Scientist: The surface our minibinder covers spans strands, loops and a helix of a DUF4920 domain-containing protein from Flavobacteriia.

The target sequence is: MKTYLPLFFIIFSIIGCKETQKETDIPAVNDEQVEEMAYMSYGSKITAENAISTAELFEKYQTLTDSDTIQVKVKSEILDVCPKKGCWVKMAVGSDTTRVMFKDYGFFLPKNGKGKEVVFEGKVYKSITDVETLRHYAEDAGKSQEEIEKINEPETSYTFIADGALVEEFENPDVEMPAEESASE

The 65-residue binder starts as: DPAVEEAHELIAEMIESGAEKNPDNLADYPRLYRVDEILDELEDDEAYDEIFDQMYEMFEARRRQ

Here is the predicted structure of the unmutated complex.
């Protein structure tokens, strides 16, 4: 059938689409629409306003003590999502990654959310694990004695406990807990 | 499996400390992080699901209080 109309009539040209949105499945917004972004909301309702960058978050990490928390809102990119439940996410902070967990496991993120822009609001906690404990962990994980003997320095880790998240909107999010709609109701 | 046993022990410790403490207790975060590391490296799906379910049930129980 002649359902293929002129391209300048872009809305109606979609009627003649023979492929299942392959072109639209590619993020045509390859960061071109970073100025206005629709978000799916998870957990506590937050906004994207005044979010710091991951570079700014890295600087804050340098000032944290191992008994403190700081309240942070950060804009980042999802590097990885727990493939089982979506119960953690990783984001790049400096030359390392920071694991994001969700307060009380009260919400999870889409398992297919890798690469999407995200805004997290929550607390950051610094933890230092001493050598003896690290060696104990390695022993319990079945590491060789050679691997265990290479553990000679304490390890610092940072955990972001998110109260809420905004994830760049995309189709068919694979999430255990569906995104909340806008709270403007 | 020693890593699996460690995860169960950590969860038991969090349950004991969390039942009588502030939910935002900083002492729980290192244990939470460690259980998450064990899960991240665990290839046994059955063990993974068991540990995860214990964590989830712990938090469900806390939320009811």
């Amino acid at each position: 059938m002649k359902t293929y109309l002129p391209l300048f009539f872009i809305i109606f040209s979609i009627i003649g689409c023979k492929e299942t949105q392959k072109e639209t499945d590619i993020p045509a917004v390859n960061d071109e629409q970073v100025e206005e972004m629709a978000y799916m909301s998870y957990g506590s309702k937050i906004t994207a306003e005044n979010a710091i960058s991951t570079a700014e978050l890295f600087e804050k990490y340098q000032t944290l003590t191992d008994s403190d928390t700081i309240q942070v809102k950060v804009k980042s990119e999802i590097l990885d999502v727990c493939p089982k439940k979506g119960c953690w996410v990783k984001m790049a902070v400096g030359s390392d990654t920071t694991r994001v967990m969700f307060k009380d496991y009260g919400f999870f993120l889409p398992k297919n959310g890798k690469g999407k822009e995200v805004v997290f609001e929550g607390k950051v906690y610094k933890s230092i694990t001493d050598v003896e404990t690290l060696r104990h962990y390695a022993e319990d994980a079945g590491k060789s004695q050679e691997e265990i003997e290479k553990i000679n320095e304490p390890e610092t880790s940072y955990t972001f406990i998110a109260d809420g998240a905004l994830v760049e909107e995309f189709e068919n999010p694979d999430v255990e807990m569906p995104a909340e709609e806008s709270a403007s109701e | 499996d020693p890593a699996v046993e460690e995860a169960h022990e950590l969860i038991a410790e969090m349950i004991e400390s969390g039942a009588e403490k502030n939910p935002d207790n900083l002492a729980d975060y290192p244990r939470l992080y460690r259980v998450d590391e064990i899960l991240d490296e665990l290839e046994d799906d059955e063990a993974y699901d068991e540990i995860f379910d214990q964590m989830y049930e712990m938090f469900e129980a806390r939320r009811r209080q």

Colleague: Every structure and change in binding we discuss is a prediction, not a measurement. Each mutant is compared with the parent sequence, meaning the best design so far.

Scientist: Binder D36, in helix 2, lies against target W88, R99 and M101 and forms a salt bridge with that arginine. Is D36Q a gain-of-affinity substitution?

Colleague: No, predicted affinity is about unchanged, so D36 stays. Glutamine still touches target W88 and M101, and its hydrogen bond to R99 may compensate for the lost salt bridge.

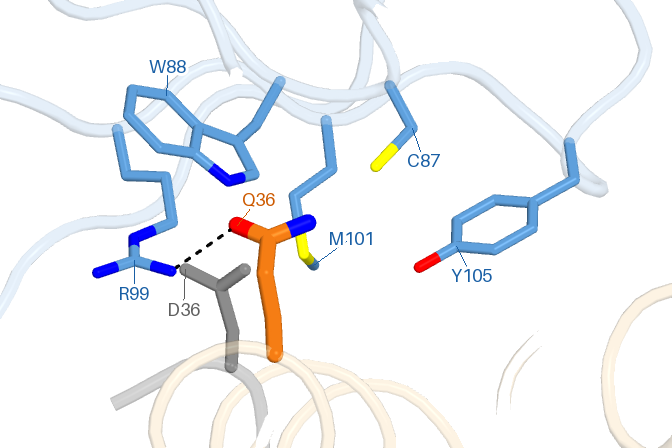
D36Q beside target W88, R99 and M101, with the old side chain gray, the new one orange and target residues blue. Only one of the repeated predictions is pictured each time, with dashes for its possible hydrogen bonds; the text follows the consensus of the predictions, so the two can differ.

Scientist: Binder Y33, also in helix 2, rests on T159 in a target strand. I'm curious whether Y33E leaves the target bound more firmly.

Colleague: No, about as firmly in the model, and it is set aside. Glutamate hydrogen-bonds to target T159, while binder D36 loses target M101. The polar contact perhaps offsets the lost packing.

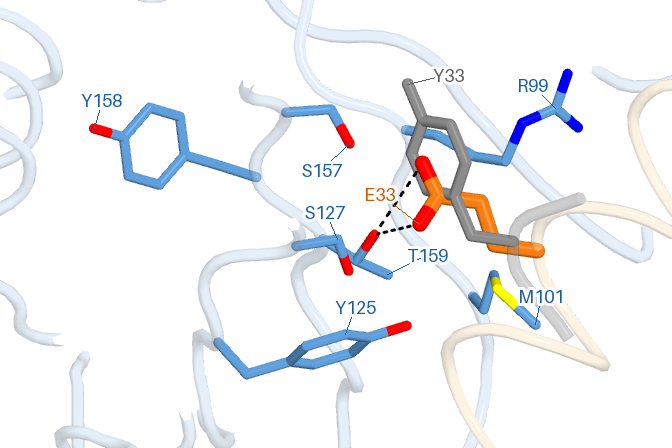
Y33E with target R99, M101 and T159.

Scientist: Binder D1, in the N-terminal loop, has no lasting target contact. Would D1E make it bind any differently?

Colleague: No, essentially no differently by prediction, so D1 remains. Glutamate finds no steady partner either, which probably makes its extra length irrelevant.

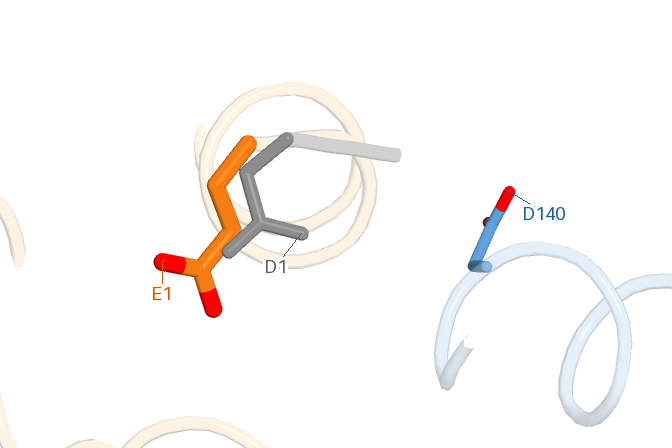
D1E with target D140.

Scientist: Binder Y29, in helix 2, meets target strand residues Y125 and I161. If the parent sequence acquires Y29F, which direction does binding move?

Colleague: Probably nowhere; the prediction stays flat and the mutation is dropped. Phenylalanine keeps both contacts, suggesting the hydroxyl is dispensable, though binder Y33 loses target T159 and binder Y56 loses target M177.

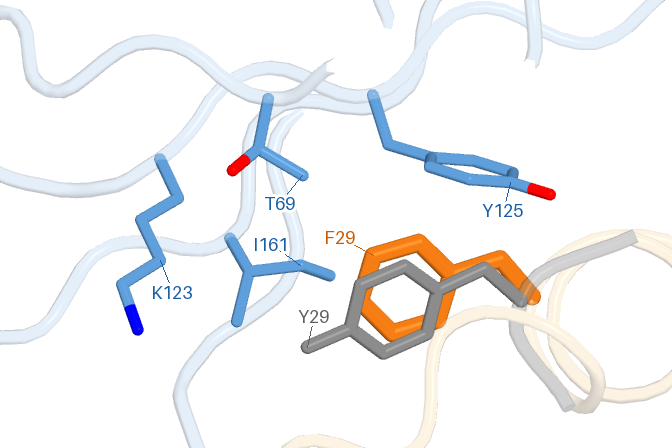
Y29F with target Y125 and I161.

Scientist: Binder D49, in helix 3, has no consistent partner on the target. Does D49N gain affinity?

Colleague: No, computed affinity is much the same, and D49 stays. Asparagine only grazes target K85, and binder Y56 loses target M177. This charge seems too peripheral to matter much.

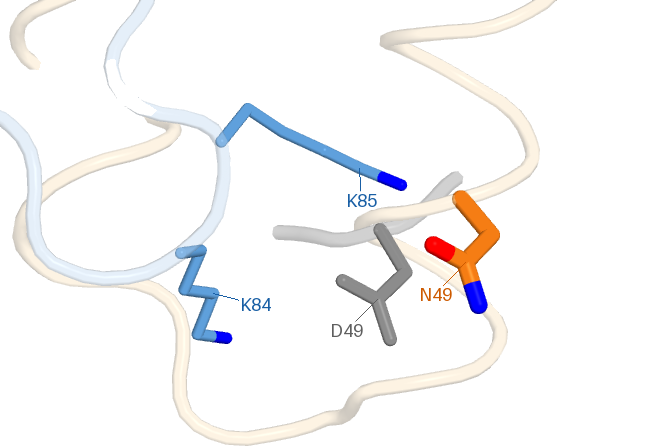
D49N with target K84 and K85.

Scientist: Binder loop residue D24 forms a salt bridge with target K123. Does D24S hold the target more firmly than the parent sequence does?

Colleague: No, the modelled hold is similar, so it isn't kept. Serine gives up the bridge and just brushes target K103. The bridge may be worth little, as is common where water competes for the charges.

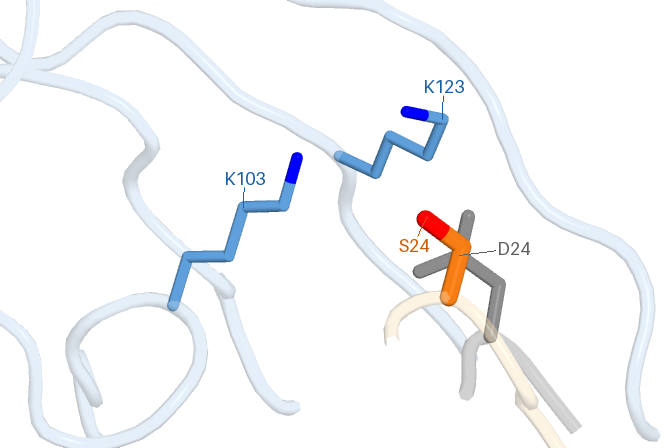
D24S with target K103 and K123.

Scientist: Back at binder Y33, which leans on target T159, would Y33M change binding?

Colleague: No, essentially no change is expected, and the parent sequence stands. Methionine also lies against target T159, so that contact apparently needs no aromatic ring.

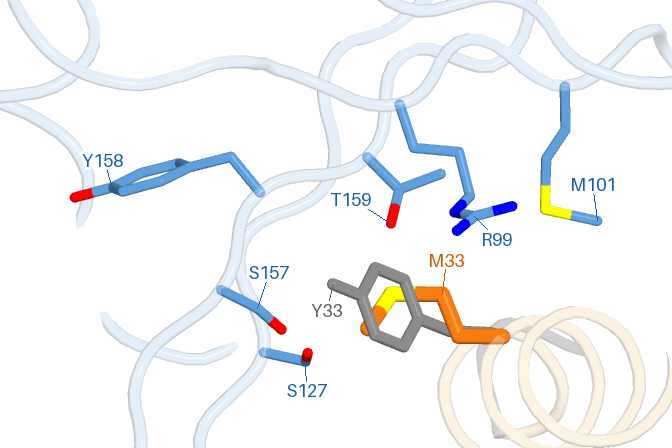
Y33M with target R99, S157 and T159.

Scientist: Binder E37, in helix 2, hardly reaches target R99. Supposing we have E37N, which way does binding go?

Colleague: Most likely nowhere, by prediction, so E37 remains. Asparagine hydrogen-bonds to target R99, but binder L26 loses target T69 and binder Y33 loses target T159. These changes may cancel.

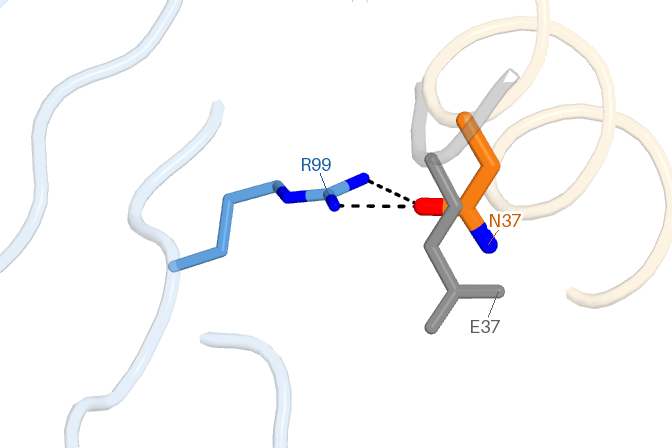
E37N with target R99.

Scientist: Binder P30, in helix 2, sits against target Y125. Is P30I a gain-of-affinity substitution?

Colleague: No, it reduces predicted affinity, and proline stays. The mutant cannot be placed reliably on the target, so contacts can't explain the loss. Possibly the compact, rigid proline shapes this part of the helix in a way isoleucine cannot.

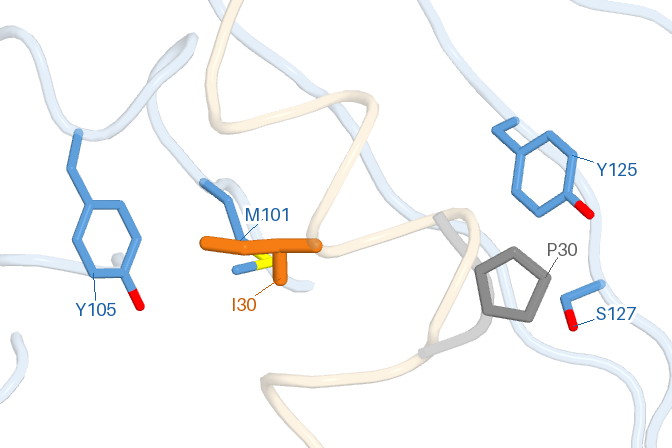
P30I laid onto the parent sequence's pose, with target M101, Y105, Y125 and S127.

Scientist: Binder A3, in helix 1, makes no stable target contact. I'd appreciate your insight on whether A3L leaves the target bound more firmly.

Colleague: Yes, more firmly in the model, and this mutant becomes the parent sequence. Leucine reaches D140 and A141 on a target helix. Binder E6 also settles against target D140, while binder Y56 loses target M177. The longer nonpolar side chain probably covers surface that alanine cannot reach, while still suiting a helix.

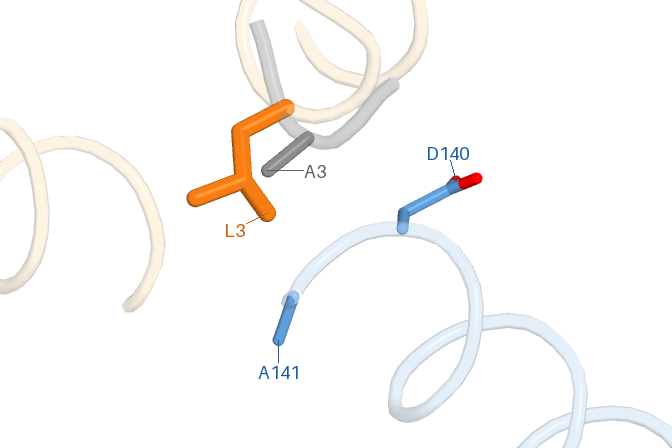
A3L with target D140 and A141.

Scientist: In this parent sequence, binder Y29 touches target Y125. Would Y29I bind any differently?

Colleague: Yes, more strongly by prediction, so it is carried forward with A3L. Isoleucine keeps target Y125 and adds T159, although binder P30 loses target Y125. Since phenylalanine makes little difference in the earlier background, a branched aliphatic shape may fit these strands better than a flat ring.

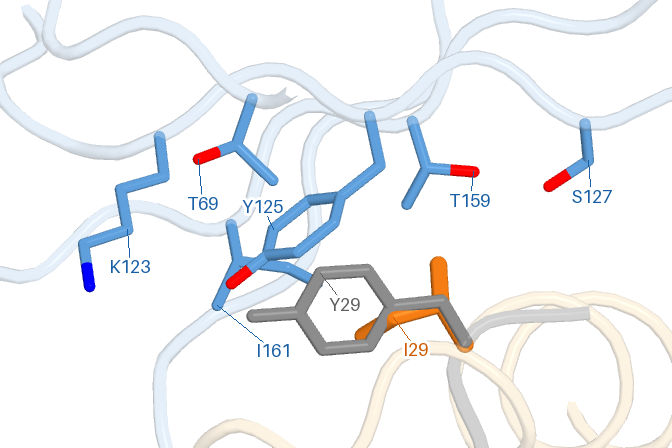
Y29I with target Y125, T159 and I161.

Scientist: Binder F59, in helix 3, lies against D104 in a target loop. If the parent sequence acquires F59S, where does binding move?

Colleague: Sharply downward, the prediction says, so F59 stays. Serine still touches target D104, but binder R62 loses both its packing and its salt bridge there, and binder L32 loses target M101. The large ring may support neighbouring contacts that a small polar group cannot.

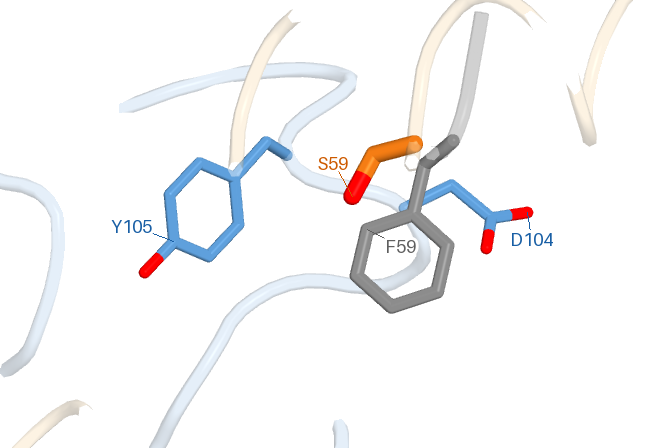
F59S with target D104 and Y105.

Scientist: At that same contact with target D104, does F59I raise affinity?

Colleague: No, it greatly reduces computed affinity and is discarded. Isoleucine touches target D104, but binder R62 again loses its contacts there, and binder R63 loses its hydrogen bond to that residue's backbone. New contacts, from binder P30 to target S127 and from the binder's L42 backbone to target K84, don't make up for it. Hydrophobicity alone seems insufficient; the ring's size and shape probably matter.

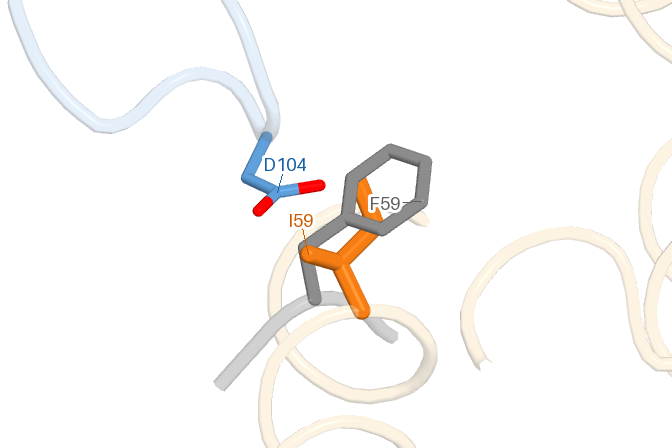
F59I with target D104.

Scientist: Binder Y33 now touches target R99, S157 and T159. I'm curious whether Y33V gives a firmer hold.

Colleague: Yes, a firmer one is predicted, and it joins the parent sequence. Valine keeps only target T159. Binder D24 loses its bridge to target K123, binder I29 loses target T159, and binder D36 stops packing against target R99. These losses don't explain the gain. A compact side chain may fit better than tyrosine, glutamate or methionine, though the latter two appear only in an earlier background.

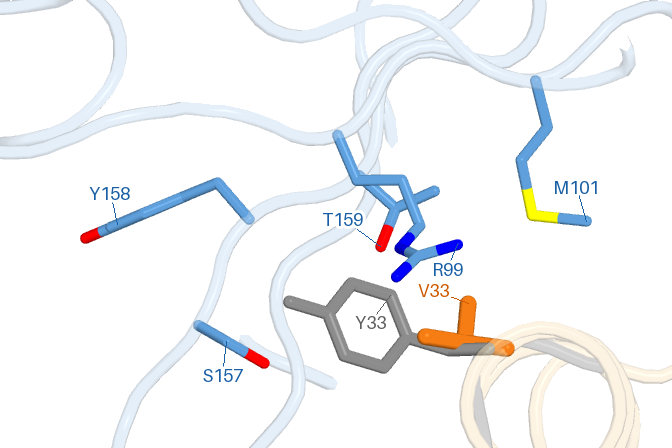
Y33V with target R99, S157 and T159.

Scientist: Binder F52, in helix 3, nestles among target loop residues K85, C87, Y105 and F108. Would F52L alter binding?

Colleague: Yes, it is expected to bind more weakly, so F52 stays. Leucine loses target C87 but keeps the others. Binder D24 and D49 gain salt bridges to target K123 and K85 respectively, and binder L32 meets target Y105. Even so, leucine probably fills this site less well than the ring.

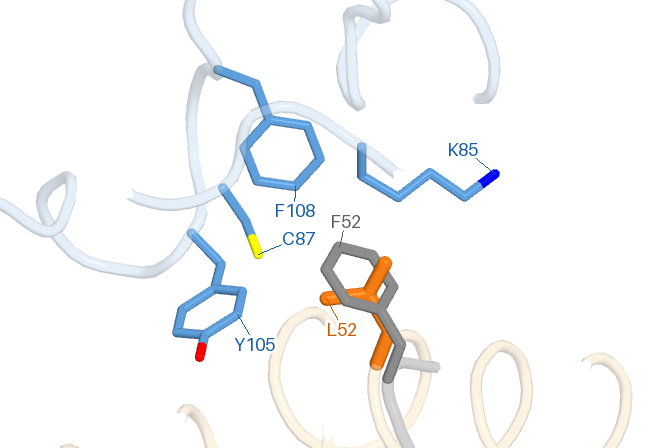
F52L with target K85, C87, Y105 and F108.

Scientist: Which design comes out best overall?

Colleague: A3L+Y29I+Y33V, which is predicted to bind far better than the start and has a confidently modelled interface.

Its sequence is: DPLVEEAHELIAEMIESGAEKNPDNLADIPRLVRVDEILDELEDDEAYDEIFDQMYEMFEARRRQ

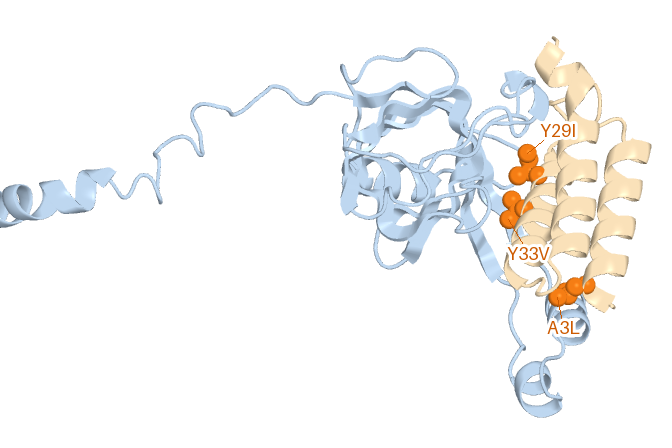
The whole final complex, with the target pale blue, the binder pale orange and side chains that differ from the start as orange spheres.

Scientist: What does this target want from a binder?

Colleague: Against the target's loops, the predictions favor aromatic rings on binder helix 3: F52 beside target C87, Y105 and F108, and F59 at target D104, which binder R62 and R63 also engage. Against the strands, they favor branched aliphatic side chains on helix 2, with I29 at target Y125 and V33 at target T159. On helix 1, they favor leucine at position 3, long enough to reach target D140 and A141.

Binder D36 and D40 pair with target R99, and binder D45 with target K84, although the polar swaps at binder positions 1, 24, 36, 37 and 49 bring no predicted benefit. The mutations to avoid, by these predictions, are isoleucine in place of binder P30, leucine in place of F52 and, above all, serine or isoleucine in place of F59.